Scientist: A tyrosine sits beside two arginines on one of the target's helices, offering a binder both an aromatic ring and positive charge. The target is a putative toxin-antitoxin system toxin component of the PIN family, from an Anaerolineae bacterium.

Its sequence is: MPSARPAMPRVLVDTNLLIRMVAGTPTASPLYRLWRAGHFELLISPRLLDELAEVLDRPRLQRYLRPGAANAFLALLRAEATVITPTLHITLCRDSKDDVLLEVAATGRADYLVSADRDLTDDSHLKATMKAEYGVKVVTMSEFLPAFEE

The starting minibinder, 92 residues long, is: PPRTPEQLAEFRQIVADEREGIREARGWIRVARSLYRRLQRSGGEEGEDVLESLKLVSGFAEEAIEFVKWIRRHRLRFLRRHPQFRELDRQQ

Predicted starting complex, target first:
Amino acid sequence: MPSARPAMPRVLVDTNLLIRMVAGTPTASPLYRLWRAGHFELLISPRLLDELAEVLDRPRLQRYLRPGAANAFLALLRAEATVITPTLHITLCRDSKDDVLLEVAATGRADYLVSADRDLTDDSHLKATMKAEYGVKVVTMSEFLPAFEE
Amino acid sequence: PPRTPEQLAEFRQIVADEREGIREARGWIRVARSLYRRLQRSGGEEGEDVLESLKLVSGFAEEAIEFVKWIRRHRLRFLRRHPQFRELDRQQ
Repeated sequence: MPSARPAMPRVLVDTNLLIRMVAGTPTASPLYRLWRAGHFELLISPRLLDELAEVLDRPRLQRYLRPGAANAFLALLRAEATVITPTLHITLCRDSKDDVLLEVAATGRADYLVSADRDLTDDSHLKATMKAEYGVKVVTMSEFLPAFEE
Repeated sequence: PPRTPEQLAEFRQIVADEREGIREARGWIRVARSLYRRLQRSGGEEGEDVLESLKLVSGFAEEAIEFVKWIRRHRLRFLRRHPQFRELDRQQ
């Protein structure tokens, strides 16, 4: 393996952004297109995958999604995403339910955690800690996408 | 330099993607407006359901808008790399 070629980025995406990826057609989601074109490795955990599957099955979600879109996306995730089971404990989030995202990202050695949650992306201490301790950049979609625009 | 068939296909796909993204964003915004109006008249469990639906659909609109921004930047980069498409682009 050439030692000068950068490794493919490892990316964890929060559940809300995964849901948004399902709602757009496959051609109208930047994250989906970058993932399917092989620009990053998508990480997930069994718990996050189960949560996503449960949410996508709710009547509210089914009301707005194209028929079959949820099942197709879940099948693709099960086949293609890298499964990480967290082995770390992190206590940084205002809402402790969100600590599991940080734990999965740290355990999986994510380069990025992409989130729509401002409690994560606007928390300077959390961002600095995740970067310094685990090498994880906690970013919004707008901060993430430029990394692939060359 | 002349346009190749491969470049032309790529350009037409970029334009089509932008149009699709705009159509999706407008669609989700329209649904969000409808939900907002309904929320103003709702209470109790119905109001909570409408509010959660509005949050969800607003997220879908945001995703579509981010896609439009992203594809427009891609379109600009394509035109920098392939200046022979600038006249065709103006016709779009």

How do they fit together?

Colleague: Every structure and binding effect here is a model's prediction, plausible perhaps, but unmeasured. That tyrosine is the target's Y64, next to R60 and R63. The binder's second helix runs from there, past the target's R20 and P30, to its E149, while the first helix adds contacts alongside.

Scientist: The best design so far serves as the template for each variant. What happens with V57->F, F60->V and R73->H?

Colleague: A large predicted loss, and the binder can no longer be placed reliably. In the template, V57 rests on the target's Y64, F60 covers its I19, R20 and A23, and R73 pairs with its E149. Crowding, lost coverage or a weakened charge pair could each contribute.

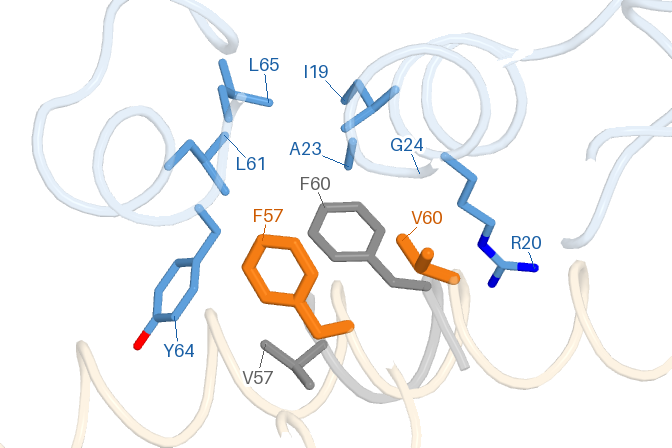
Binder F60->V and V57->F near target I19, R20, A23 and Y64, with old side chains gray, new ones orange and target residues blue. Only one of the repeated predictions is pictured each time, with dashes for its possible hydrogen bonds; the text counts only contacts that most of the models share.

Scientist: And V57->F alone?

Colleague: Computed binding goes down. The ring reaches the target's R60 and L61 as well as Y64, but the binder's S53 loses its hydrogen bond to target R63, and its R38 ends up near the like-charged target R60. The extra bulk probably displaces neighboring contacts.

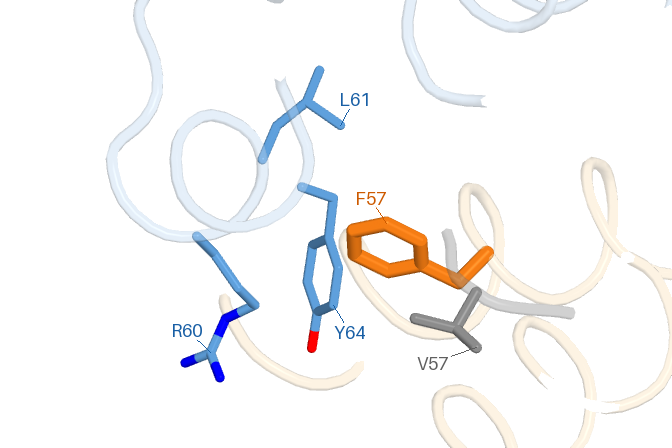
Binder V57->F with target R60, L61 and Y64.

Scientist: What does S53->D do?

Colleague: It brings a predicted gain. The serine hydrogen-bonds to the target's R60 and R63 and lies against Y64. Aspartate forms salt bridges with both arginines and adds a hydrogen bond to the tyrosine, so a compact negative group seems well matched to this cluster. D53 joins the template.

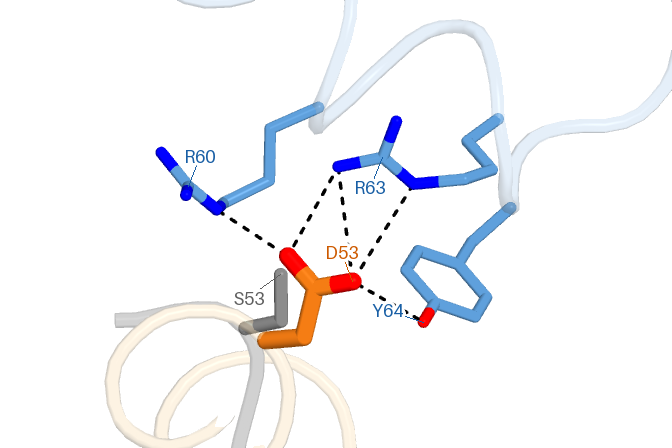
Binder S53->D with target R60, R63 and Y64.

Scientist: How about D53->W, G59->D and W70->M?

Colleague: Computed binding falls sharply, with no dependable arrangement of the complex. The variant gives up the charge of D53 and the broad ring of W70, which covers the target's P30, R33, L34 and L145. It also adds a side chain where G59 grazes target R20. The blame can't be divided.

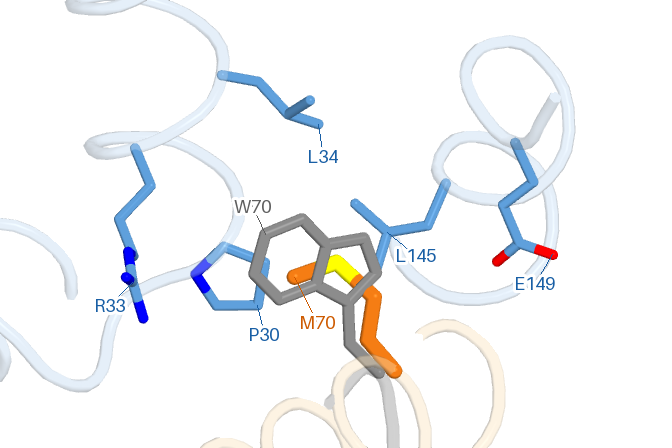
Binder W70->M, laid onto the earlier design's pose, with target P30, R33, L34, L145 and E149.

Scientist: What comes of E62->F?

Colleague: A predicted loss. The glutamate forms a salt bridge with the target's R20, whereas phenylalanine hardly reaches it. Trading a polar partner for a hydrophobic ring with little to lie against may be the cost.

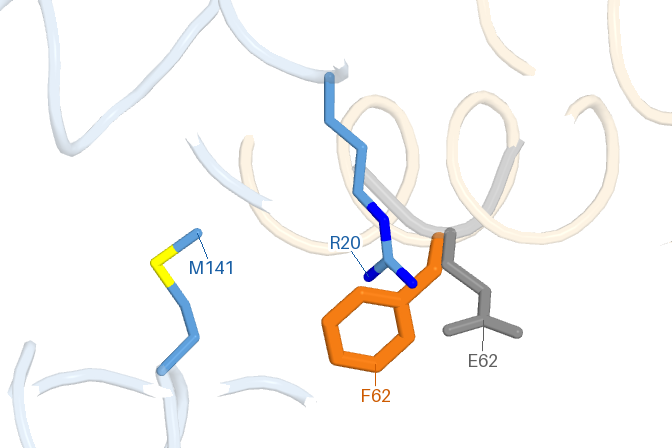
Binder E62->F with target R20 and M141.

Scientist: And E24->L, D53->S and W70->L together?

Colleague: The predicted loss is large. Serine at 53 only brushes the target's arginines and Y64, and leucine at 24 loosens the contact with target A28. Of the tryptophan's partners, leucine at 70 keeps just P30. Reversing the D53 substitution presumably explains part of the drop, and reduced packing may add to it.

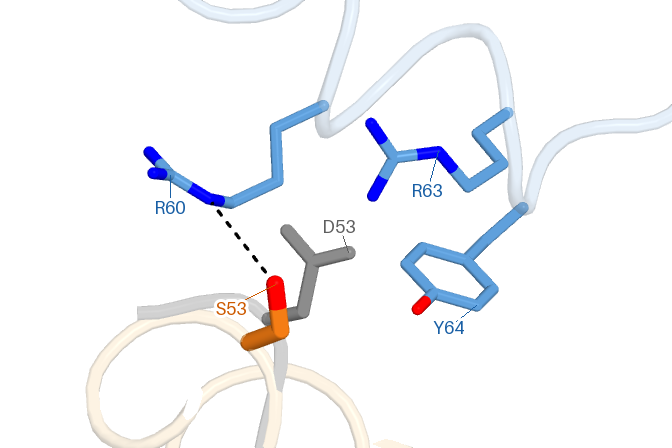
Binder D53->S with target R60, R63 and Y64.

Scientist: What about E20->Y, D53->F and F67->I?

Colleague: Computed binding goes far down, and the binder's position becomes uncertain. In the template, E20 touches the target's T27, and F67 lies along its T27 to P30 stretch and R33. Isoleucine may cover that surface poorly, but the salt bridges of D53 are removed too.

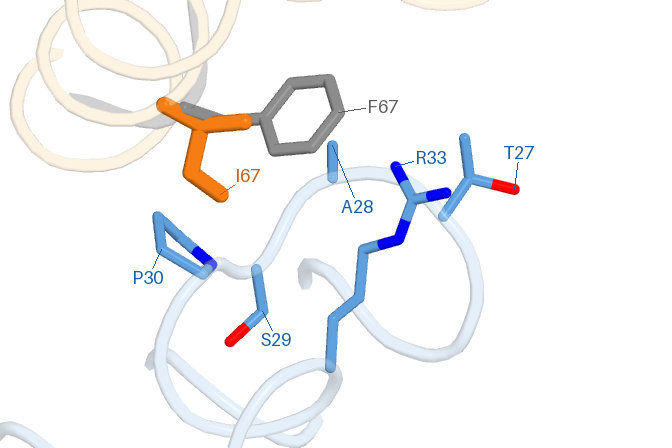
Binder F67->I, laid onto the earlier design's pose, with target T27, A28, S29, P30 and R33.

Scientist: How does the variant with E62->S, E63->D and R73->P fare?

Colleague: It shows a predicted loss. D63 picks up a salt bridge to the target's R20 as position 62 drops one, but loses the glutamate's hydrogen bond to target S29. Proline ends the pairing with target E149 and, lacking a backbone NH, may also disturb the helix.

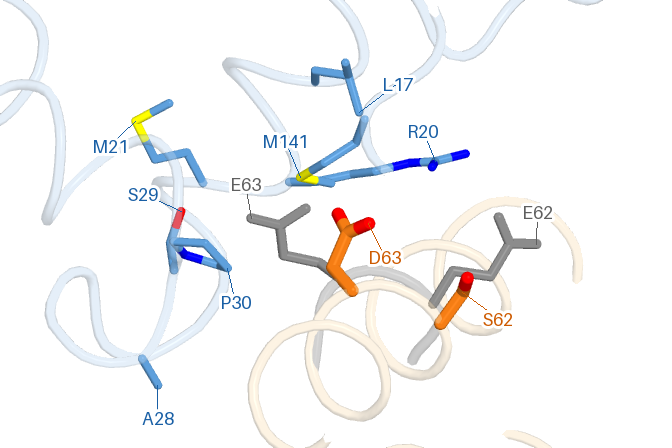
Binder E63->D and E62->S near target R20, S29 and M141.

Scientist: And E52->N, D53->L and F67->W?

Colleague: A steep predicted loss, with no trustworthy structure to inspect. E52 and D53 both contact the target's R60 in the template, and this removes both charges while enlarging the ring at 67. Since D53 goes too, it says little about tryptophan itself.

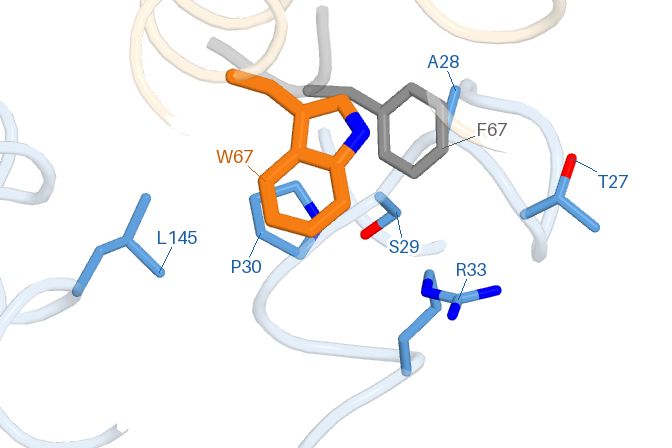
Binder F67->W near target T27, A28, S29, P30 and R33.

Scientist: What do V31->L, E63->H and I71->Q give?

Colleague: Computed binding goes up. Histidine keeps the glutamate's contact with the target's R20 and its hydrogen bond to S29, and also reaches M141. Leucine at 31 sits on target Y64 as valine does, and position 71 has no lasting target contact either way. The binder's E24 also gains hydrogen bonds to target T25. The histidine's wider contact is a plausible contributor, but no substitution is isolated. All three enter the template.

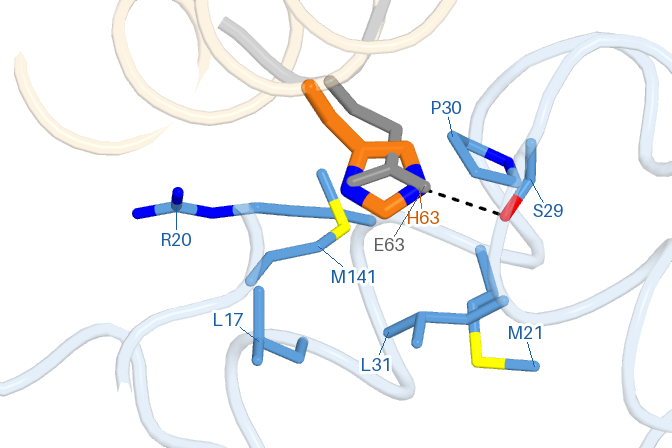
Binder E63->H near target R20, S29, P30 and M141.

Scientist: What is the effect of G59->P?

Colleague: Computed binding holds steady. Proline leans on the target's R20, which glycine only skims. Strain from a proline within a helix might offset that contact, though this is a guess.

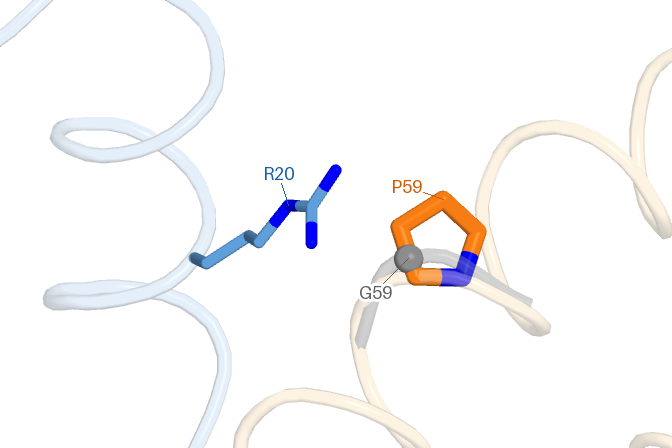
Binder G59->P with target R20.

Scientist: And F60->R in the binder?

Colleague: There is no clear predicted change. Phenylalanine lies against the target's I19, R20, A23 and Y64. Arginine keeps R20 and A23 and hydrogen-bonds to the backbone of both, and of T25. Those bonds apparently compensate for the lost packing. F60 stays.

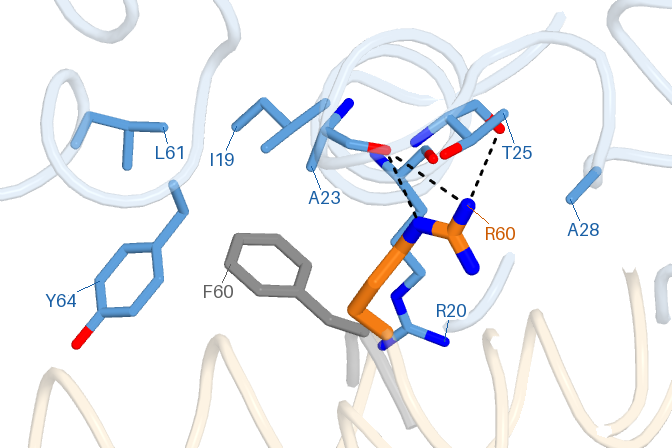
Binder F60->R near target I19, R20, A23, T25 and Y64.

Scientist: How about E24->N, K55->E and L56->W?

Colleague: The prediction is about level. Tryptophan keeps the leucine's contact with the target's L61 but exchanges R60 and Y64 for I19 and V55. Asparagine gives up the hydrogen bonds to target T25, and the binder's position 55 stays out of contact. The effects may be small or may cancel.

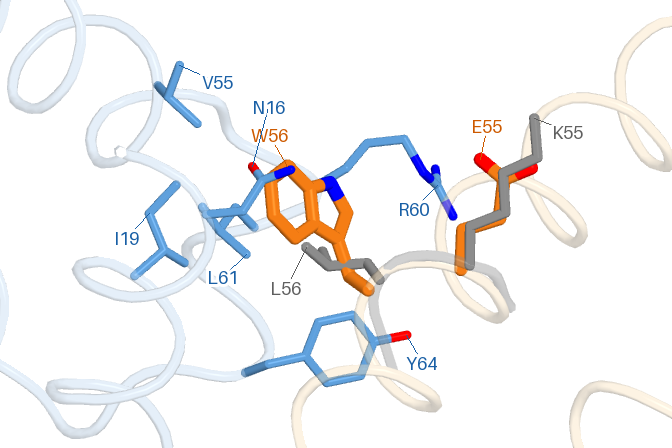
Binder L56->W and K55->E near target I19, V55, R60, L61 and Y64.

Scientist: What does D49->E do?

Colleague: It leaves computed binding much the same. Either acid forms a salt bridge with the target's R60, whose flexible side chain can probably accommodate the difference in length.

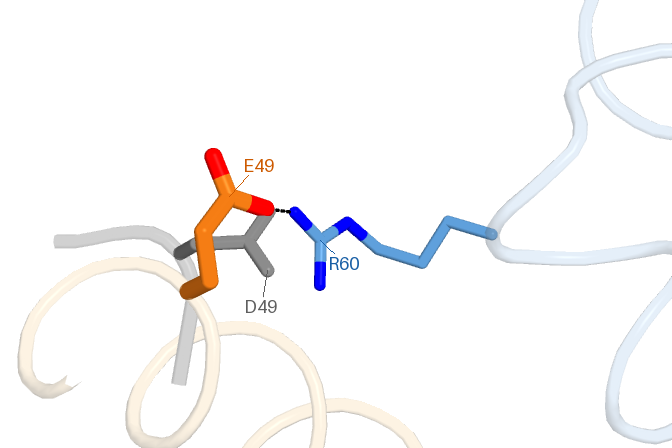
Binder D49->E with target R60.

Scientist: And E24->D, E66->Y and R77->E?

Colleague: Computed binding goes down. Tyrosine extends the contact at 66 from the target's M141 to S142 and L145, but D24 loses the hydrogen bonds to its T25. Position 77 loses its salt bridge with target E149 and now carries the same charge, which may outweigh the added packing.

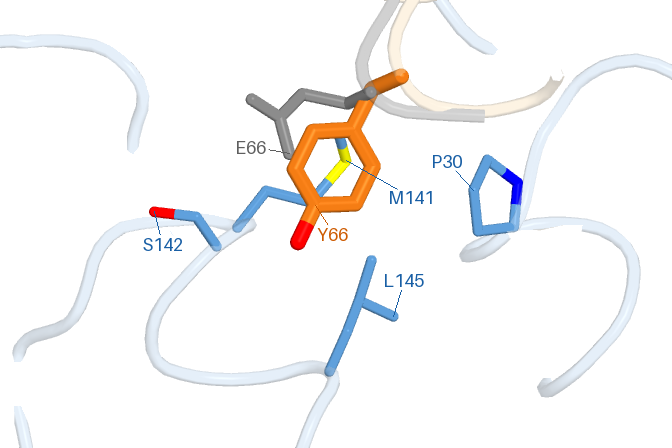
Binder E66->Y with target P30, M141, S142 and L145.

Scientist: What happens with D49->Q, E62->Q and E66->Q?

Colleague: Neither a gain nor a loss is predicted. The salt bridges from 49 to the target's R60 and from 62 to its R20 disappear, while Q66 stays on target M141 and adds a hydrogen bond to S142. Those bridges therefore look dispensable here, and the earlier loss with E62->F may owe more to the ring than to the missing charge.

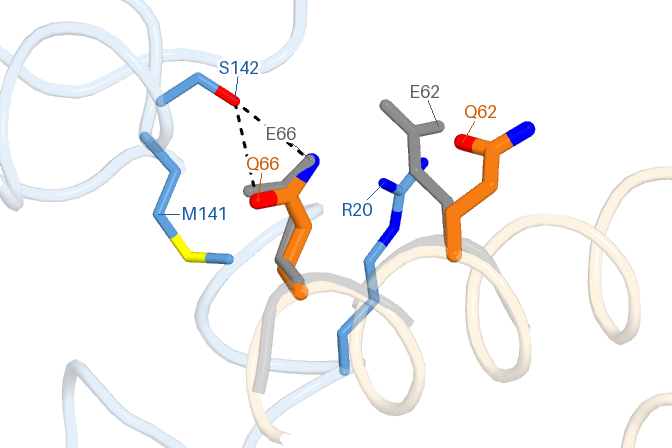
Binder E66->Q and E62->Q with target R20, M141 and S142.

Scientist: And E52->D?

Colleague: Computed binding barely moves. Aspartate adds a salt bridge to the glutamate's contact with the target's R60. That arginine already pairs with the binder's D49 and D53, so another acid may have little to offer.

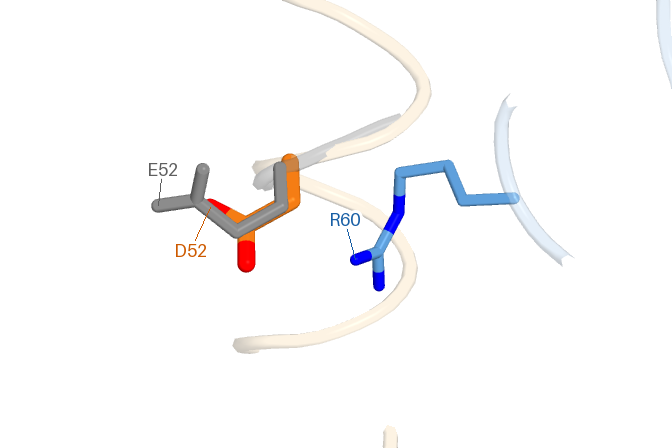
Binder E52->D with target R60.

Scientist: What about E24->D by itself?

Colleague: Predicted binding is essentially unchanged. The shorter acid leaves the target's G24 and T25, losing its hydrogen bonds, and settles against A28. That suggests the earlier loss with this substitution comes from E66->Y, R77->E or the combination.

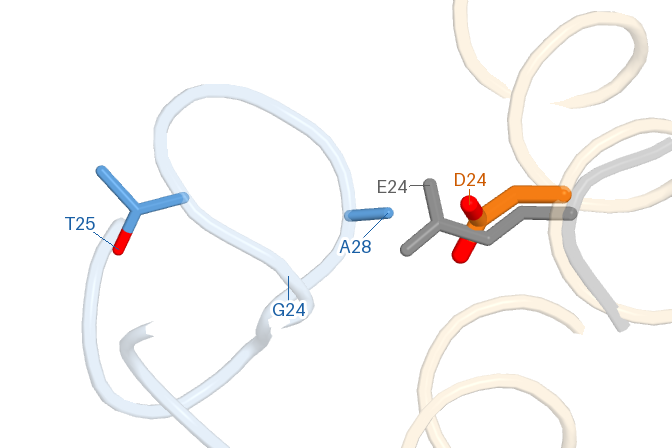
Binder E24->D with target G24, T25 and A28.

Scientist: Which design comes out best overall?

Colleague: The template carrying V31->L, S53->D, E63->H and I71->Q. It shows a large predicted gain over the start, and its interface is modelled with confidence.

Its sequence is: PPRTPEQLAEFRQIVADEREGIREARGWIRLARSLYRRLQRSGGEEGEDVLEDLKLVSGFAEHAIEFVKWQRRHRLRFLRRHPQFRELDRQQ

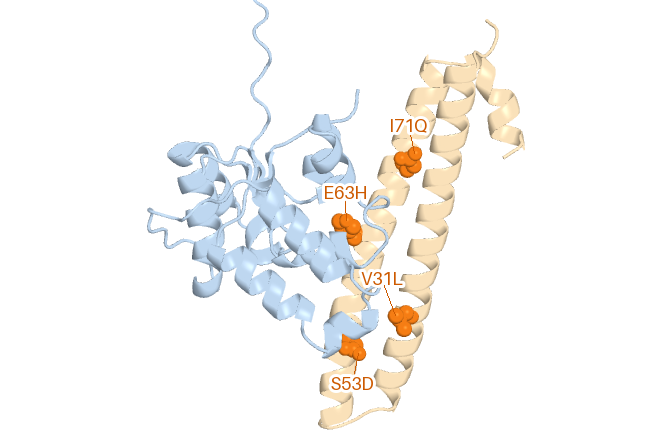
The whole final complex, with the target pale blue, the binder pale orange and side chains that differ from the start as orange spheres.

Scientist: So what does this target want from a binder?

Colleague: The predictions most clearly favor aspartate at binder position 53, engaging the target's R60, R63 and Y64. Every variant that replaces it shows a large predicted loss, though always alongside other substitutions. Around that tyrosine, the best design places W28, L31, L56 and a small V57. Position 60 accepts phenylalanine or an arginine that bonds to the target's backbone, and histidine at 63 is favored in company with L31 and Q71.

Further along, the predictions support keeping aromatic F67 and W70 over the target's P30 and R33, and positive R73 and R77 beside its E149, although none of these is varied alone. Binder positions 24, 49 and 52 tolerate similar polar side chains. The things to avoid are phenylalanine at 57 or 62, loss of the acid at 53, and probably a negative charge facing the target's E149.